Changing a minibinder against ribosomal protein uL24

The target is large ribosomal subunit protein uL24 from Cyanobacteriota.

Target sequence: MAGRKSSTPTRHKMHVKTGDTVQVISGRDKGKVGEVIKTLPKSSKVVVKDVNIRTKHVKPQQEGESGQIQTFEAPIHSSNVMHYSEKEKVASRIGYQLTEDGRKVRVLKKTGEVID

Starting binder sequence: DEEEIEELIEEYYELFLFYAERGPSPDDLSDFMIEELREDFEDGEEITEEILERIFEKYEEERRR

Here is the predicted structure of the unmutated complex.
């Protein structure tokens, strides 16, 4: 029976969205705080600003310019990040609240801060 | 599964566009994209190269419009 695969990677909904502030909680960038600028739900990865920076030396093609240095944020697995409150300076898991009009919004459990 | 692969191709195409808008040329991104694809598709270099070619062709098609 072919049911022995681990639960990762999964293509489930991510609890992290573009625009969220997160802190890296494991790996080489542990402790860094940044804004999520791209999510990859199918791979369960996120791109966080100023985290996992890769440097690429771009060759000059024309115009006599010296080579350029380009940097970009490489994806990291979403399990390596946690939501972060800049006001309280603390990482927190999220919960949900219903608004008066019935919408479900995300909140930081440790601070009660609404992040939607 | 072919549907899962198509969804991953679309996701990585959007990632490729995301990076290309920030400055790196498609040629500079190809090596990076190959490494990222290999982390997700350990079973085949031919599969990862084919996926990247499809992404690159899609990118060139969009730029010609």
């Amino acid at each position: 029976m072919a049911g022995r695969k681990s639960s990762t990677p999964t293509r489930h909904k991510m609890h992290v969205k573009t625009g969220d502030t997160v802190q890296v909680i494991s790996g080489r960038d542990k402790g860094k705080v940044g804004e999520v600028i791209k999510t990859l739900p199918k791979s369960s990865k996120v791109v966080v600003k100023d985290v996992n920076i890769r440097t690429k030396h771009v060759k000059p093609q024309q115009e006599g310019e010296s080579g350029q240095i380009q940097t970009f944020e490489a994806p990291i697995h979403s399990s390596n990040v946690m939501h972060y409150s800049e006001k309280e300076k603390v990482a927190s898991r999220i919960g949900y609240q219903l608004t008066e009009d019935g919408r479900k919004v995300r909140v930081l459990k440790k601070t009660g801060e609404v992040i939607d | 599964d072919e549907e899962e692969i198509e969804e991953l191709i679309e996701e990585y195409y959007e990632l490729f566009l995301f990076y290309a808008e920030r400055g790196p040329s498609p040629d500079d991104l190809s090596d990076f994209m190959i490494e990222e694809l290999r982390e997700d598709f350990e079973d085949g270099e031919e599969i990862t190269e084919e996926i990247l070619e499809r992404i690159f062709e899609k990118y060139e098609e969009e730029r010609r419009r």

All structures and binding effects here are inferred by computation, and none has been measured.

Problem: Does E3Q+E4D+E11D give the binder better affinity than the starting design has?

Solution: No, predicted affinity is about equal, so the start is retained. Binder positions 3 and 4 make no lasting contact. In helix 1, E11 lies against target L40, P41 and K42 and hydrogen-bonds to the backbone of K42 and S43. The shorter D11 loses P41 but keeps those bonds and adds another to S43.

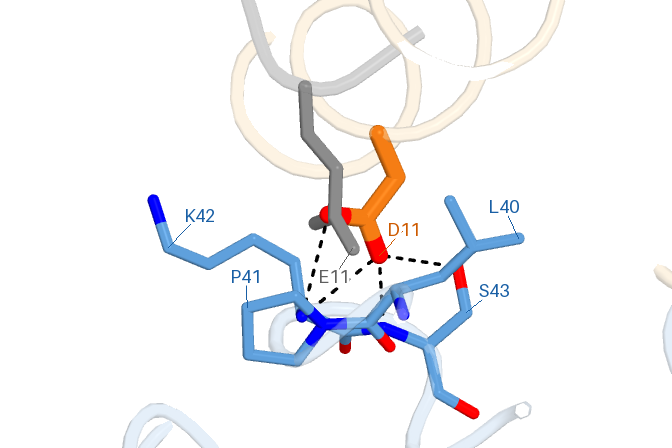
E11D beside target L40, P41, K42 and S43, with the old side chain gray, the new one orange and the target blue. Each close-up shows one of several predicted models, with close polar atoms joined by dashes; the description keeps to bonds found in a majority of the models.

Problem: How does E11Y+E36Q+E39Y affect the thermodynamic favourability of binding?

Solution: Predicted favourability falls sharply, and the mutant is dropped. It cannot be placed reliably on the target. E36 and E39 in helix 2 both formed salt bridges with target K45, which neutral replacements cannot do. Tyrosine may also be too bulky at position 11.

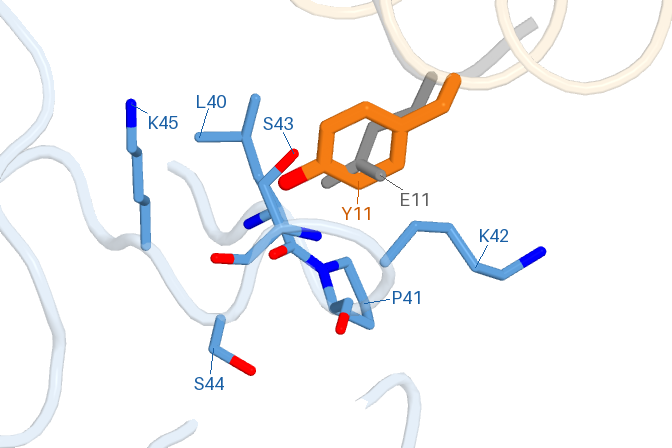
E11Y, laid onto the earlier design's pose, near target L40 through K45.

Problem: Is E14M+L15I+F18V favourable or unfavourable for binding?

Solution: Strongly unfavourable in the model, and it is discarded with no dependable pose. Binder E14 only grazed target K38, but L15 rested on L40 and P75, and F18 on I37 and K38. Beta-branched replacements may fit these surfaces poorly and weaken helix 1.

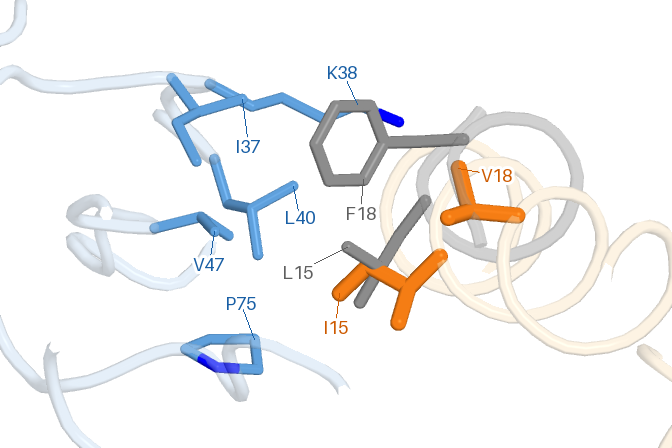
L15I and F18V with target I37, K38, L40, V47 and P75.

Problem: What is the binding outcome of E7A+L15F+F32M?

Solution: Predicted binding is impaired, so the start remains the best design so far. The mutant's position is uncertain. Alanine cannot keep binder E7's salt bridge to target R11, position 15 grows bulkier, and position 32 loses the ring that met target R54, F72 and A74. Any of these could matter.

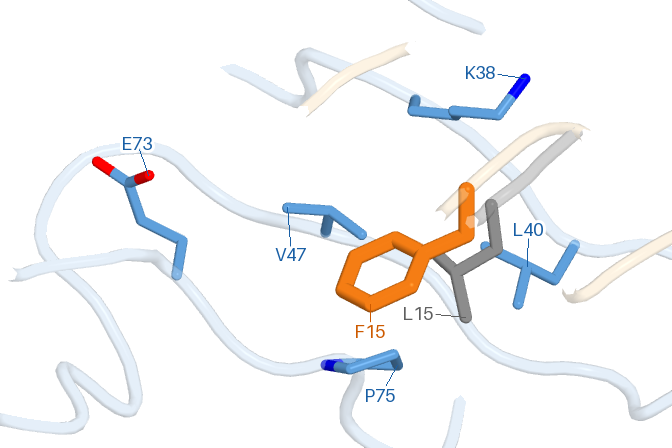
L15F among target K38, L40, V47, E73 and P75.

Problem: With I55V, would the binder hold the target more firmly?

Solution: No, it is expected to hold about as firmly, and the change is not kept. Neither side chain, in binder helix 3, has a persistent contact with the target.

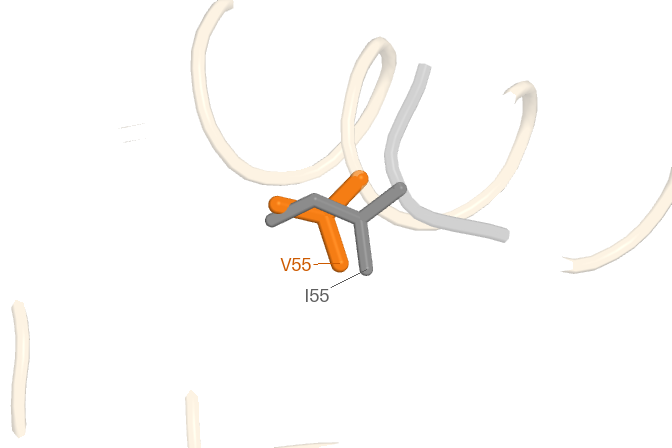
I55V, with no target residue near enough to draw.

Problem: Does E11M+D31E give better affinity than the best design so far has?

Solution: No, predicted affinity is much poorer, and the mutant is rejected without a credible pose. Binder D31 only brushed target K56. The likelier cause is methionine, which cannot reproduce E11's hydrogen bonds to the target's K42–S43 loop.

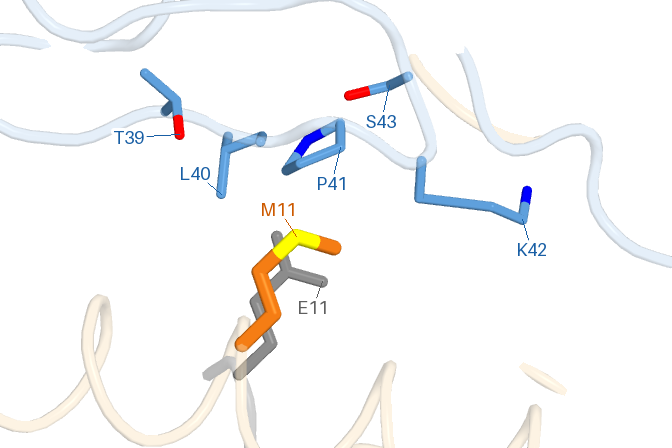
E11M beside target T39 through S43.

Problem: What does L8K+E11L+Y19W do to the favourability of binding?

Solution: It drops steeply in the prediction, and the mutant is set aside. No clear pose emerges, but there are three plausible causes. Lysine brings like charge to where binder L8 met target K42, and leucine removes the polar group at position 11. Tryptophan enlarges Y19, which lay against target F72 and E73 and hydrogen-bonded to the E73 backbone.

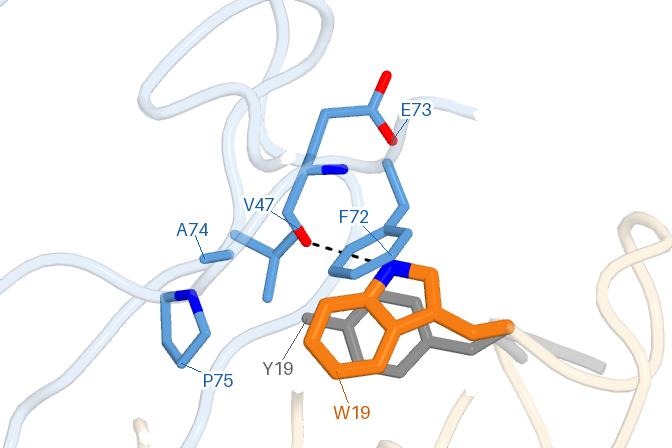
Y19W with target V47 and F72 through P75.

Problem: Is E39D favourable or unfavourable?

Solution: Neither; it looks neutral in the model, and E39 stays. The shorter acid loses the salt bridge to target K45. That bridge seems dispensable, perhaps because binder E36 and D40 also pair with this lysine.

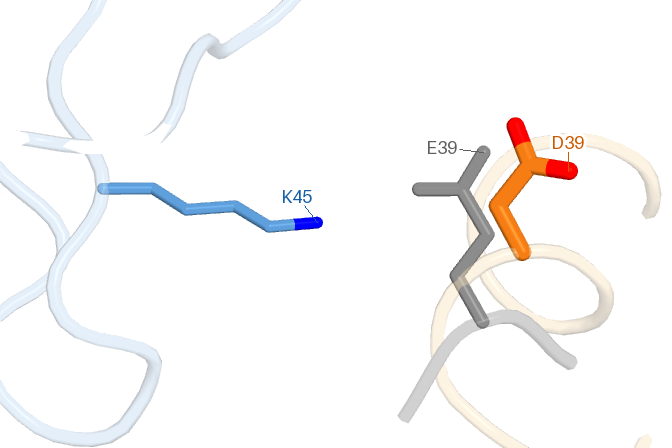
E39D near target K45.

Problem: How would you characterise binding after P24I+G44D?

Solution: Predicted binding improves, making this the best design so far. Both changes lie in binder loops. P24 scarcely reached target Q70 and F72, whereas I24 settles against F72, and binder F32 gains contact with target P75. Position 44 makes no stable contact here. Covering the target's aromatic ring is a plausible gain, though the changes are not tested apart.

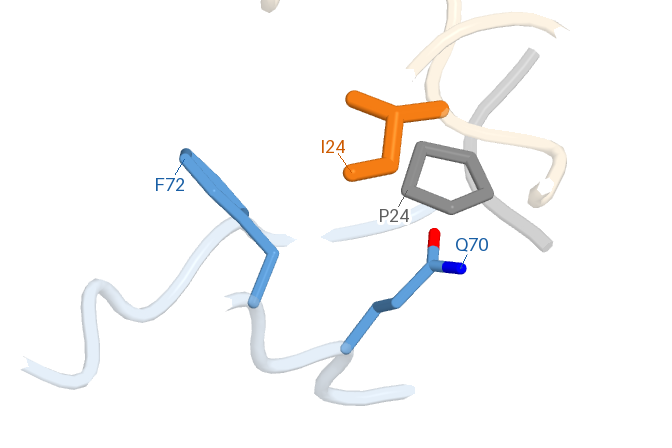
P24I beside target Q70 and F72.

Problem: Would E14L+L15W+R22M make the binder hold on more firmly?

Solution: No, far less firmly by prediction, so it is abandoned. The model finds no trustworthy pose. Binder positions 14 and 22 had little or no contact, so suspicion falls on tryptophan, which may not fit where L15 met target L40.

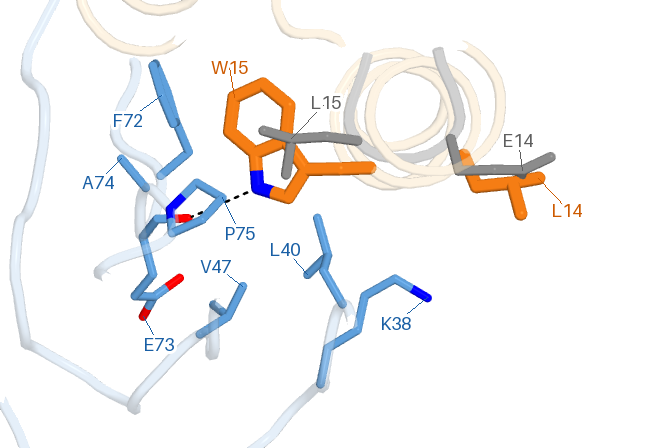
L15W and E14L with target K38, L40, V47 and F72 through P75.

Problem: Does D1G+D28I+E57A give better affinity than the best design so far has?

Solution: Yes, predicted affinity is better, and all three changes carry forward. Binder positions 1 and 57 stay clear of the target. In helix 2, D28 touched only target K56, but I28 reaches K56, V58, Q70 and F72. The binder's S25 also gains a backbone hydrogen bond to Q70, and its E35 a salt bridge to K56, while F32 leaves target R54. The patch around V58 and F72 probably suits a hydrocarbon better than an acid.

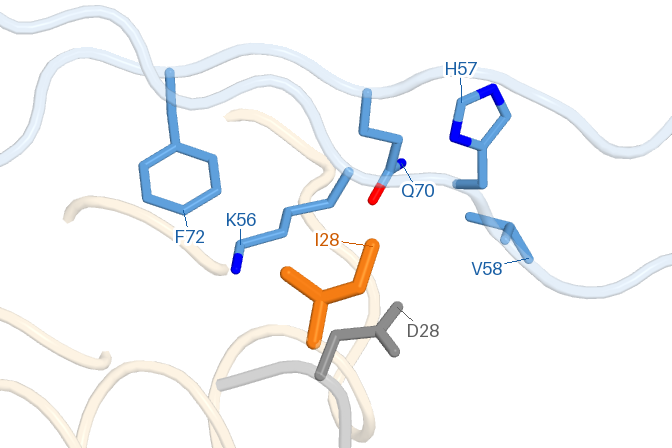
D28I against target K56, H57, V58, Q70 and F72.

Problem: How is the favourability of binding affected by E11D+F32H?

Solution: It goes down in the prediction, and neither change is kept. Binder D11 retains the hydrogen bonds but loses target P41. H32 still meets target F72 and A74 but loses P75. Since E11D appeared in an earlier neutral mutant, the more polar ring at 32 is the likelier cost.

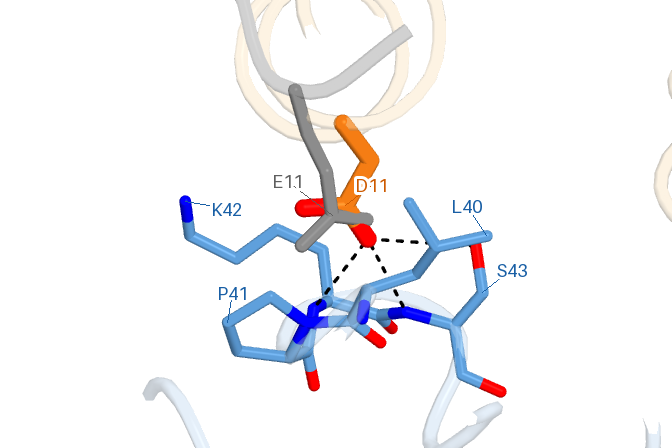
E11D beside target L40 through S43.

Problem: Is E11Q favourable or unfavourable?

Solution: Favourable in the model, and it joins the best design so far. Binder Q11 keeps contact with target L40 and K42 and hydrogen-bonds to the K42 backbone and to S43, but loses P41 and the S43 backbone bond. Elsewhere, binder E39 regains target K45, while Y12 and E36 lose links to target S43 and R54. These contacts do not explain the gain, but the charge at 11 appears unnecessary.

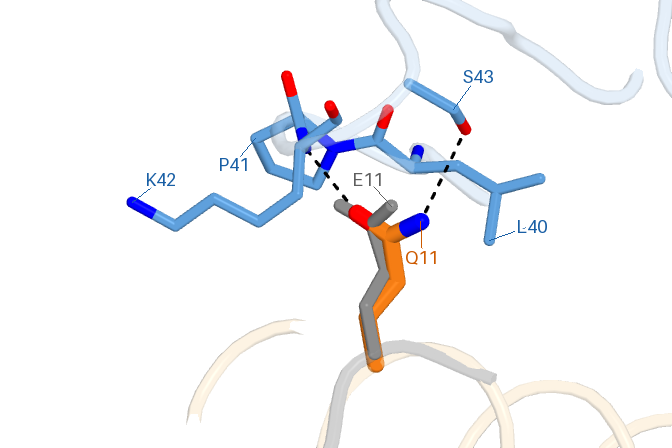
E11Q beside target L40 through S43.

Problem: What binding outcome follows from Y12R+L15N?

Solution: Predicted binding is severely impaired, and the mutant is discarded with its pose unresolved. Asparagine replaces binder L15's hydrophobic contact with target L40 with a polar group. Y12 only skimmed target S43, but arginine there may be unwelcome near the target's lysines.

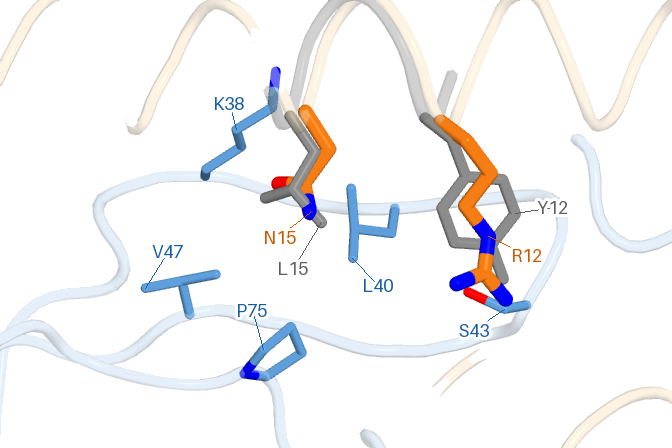
L15N and Y12R with target K38, L40, S43, V47 and P75.

Problem: With E3Q+I55V+E61R, would the binder grip more firmly?

Solution: Yes, the computed grip is firmer, and all three changes are adopted. None of these binder positions contacts the target steadily before or after, so contacts offer no explanation. E3Q and I55V each appeared in neutral mutants, but E61R is never tested alone.

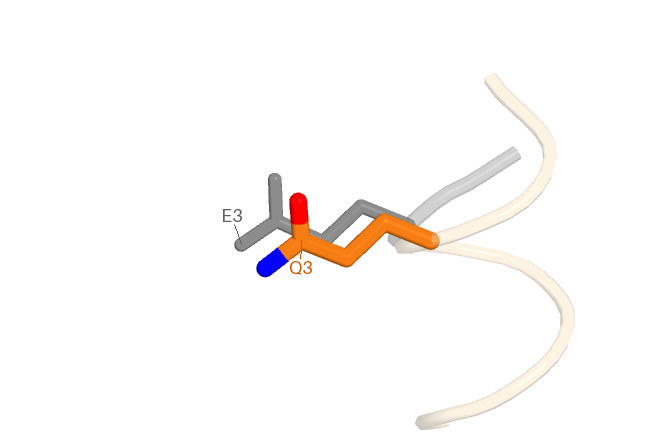
E3Q, with no target residue close enough to show.

Problem: Does E10R+Q11D+F18L give better affinity than the best design so far has?

Solution: No, predicted affinity is far poorer, and the mutant is dropped. Binder D11 leaves the target's K42–S43 loop for a salt bridge with K38. L18 keeps target I37 but loses K38, and position 10 remains out of contact. Aspartate held that loop in earlier mutants, so its neighbours' changes may drive the shift.

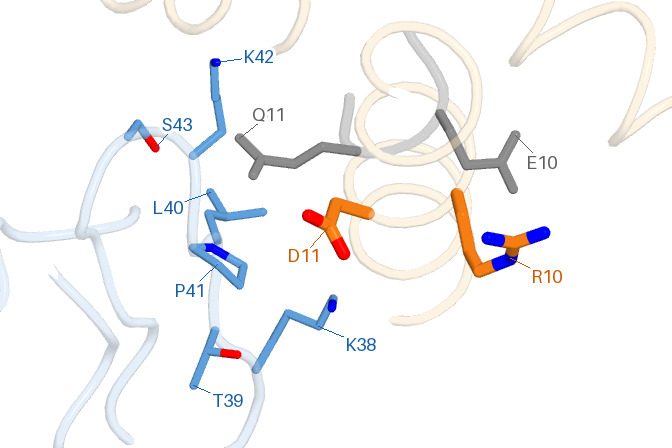
Q11D and E10R near target K38 through S43.

Problem: How does D40Y affect the favourability of binding?

Solution: Predicted favourability falls greatly, so D40 stays. This helix 2 residue trades its salt bridge with target K45 for a ring against target S43. New links from binder Y12 to S43 and E35 to target R54 do not compensate. Lost charge, added bulk or both could be responsible.

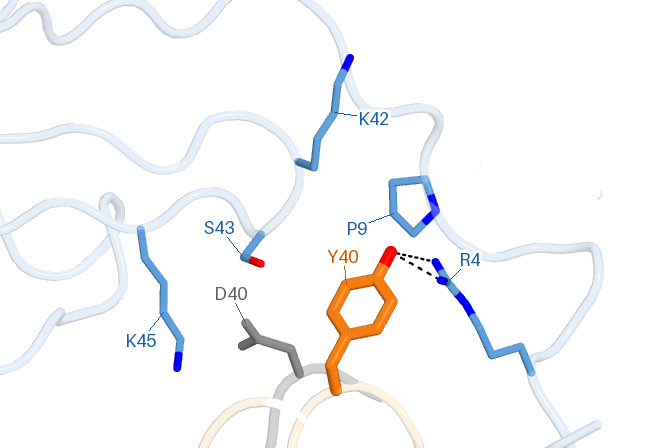
D40Y among target R4, P9, K42, S43 and K45.

The best design overall carries D1G+E3Q+E11Q+P24I+D28I+G44D+I55V+E57A+E61R. It is predicted to bind far better than the start, with a confidently modelled interface.

Final binder sequence: GEQEIEELIEQYYELFLFYAERGISPDILSDFMIEELREDFEDDEEITEEILERVFAKYERERRR

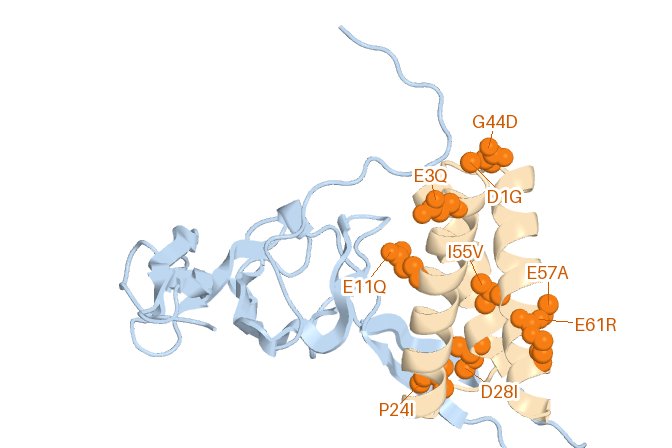
The final complex, with the target pale blue, the binder pale orange and the changed side chains as orange spheres.

What does this target want? The predictions favour hydrophobic cover around target F72, supplied by binder Y19, I24, I28 and F32, with I28 also reaching V58. Along helix 1, they favour L15 against target L40 and F18 against I37 and K38. Every mutant altering either one fares worse, though always alongside other changes.

At binder position 11, the predictions favour a modest polar side chain that hydrogen-bonds to the target's K42–S43 loop, with glutamine doing best. They also favour acids facing target lysines: E36 and D40 at K45, and E35 at K56. The bridge from E39 appears optional. The changes to avoid are tyrosine at 40 and, less certainly, hydrophobic or aromatic residues at 11, bulky or polar residues at 15, smaller residues at 18 and replacements for F32.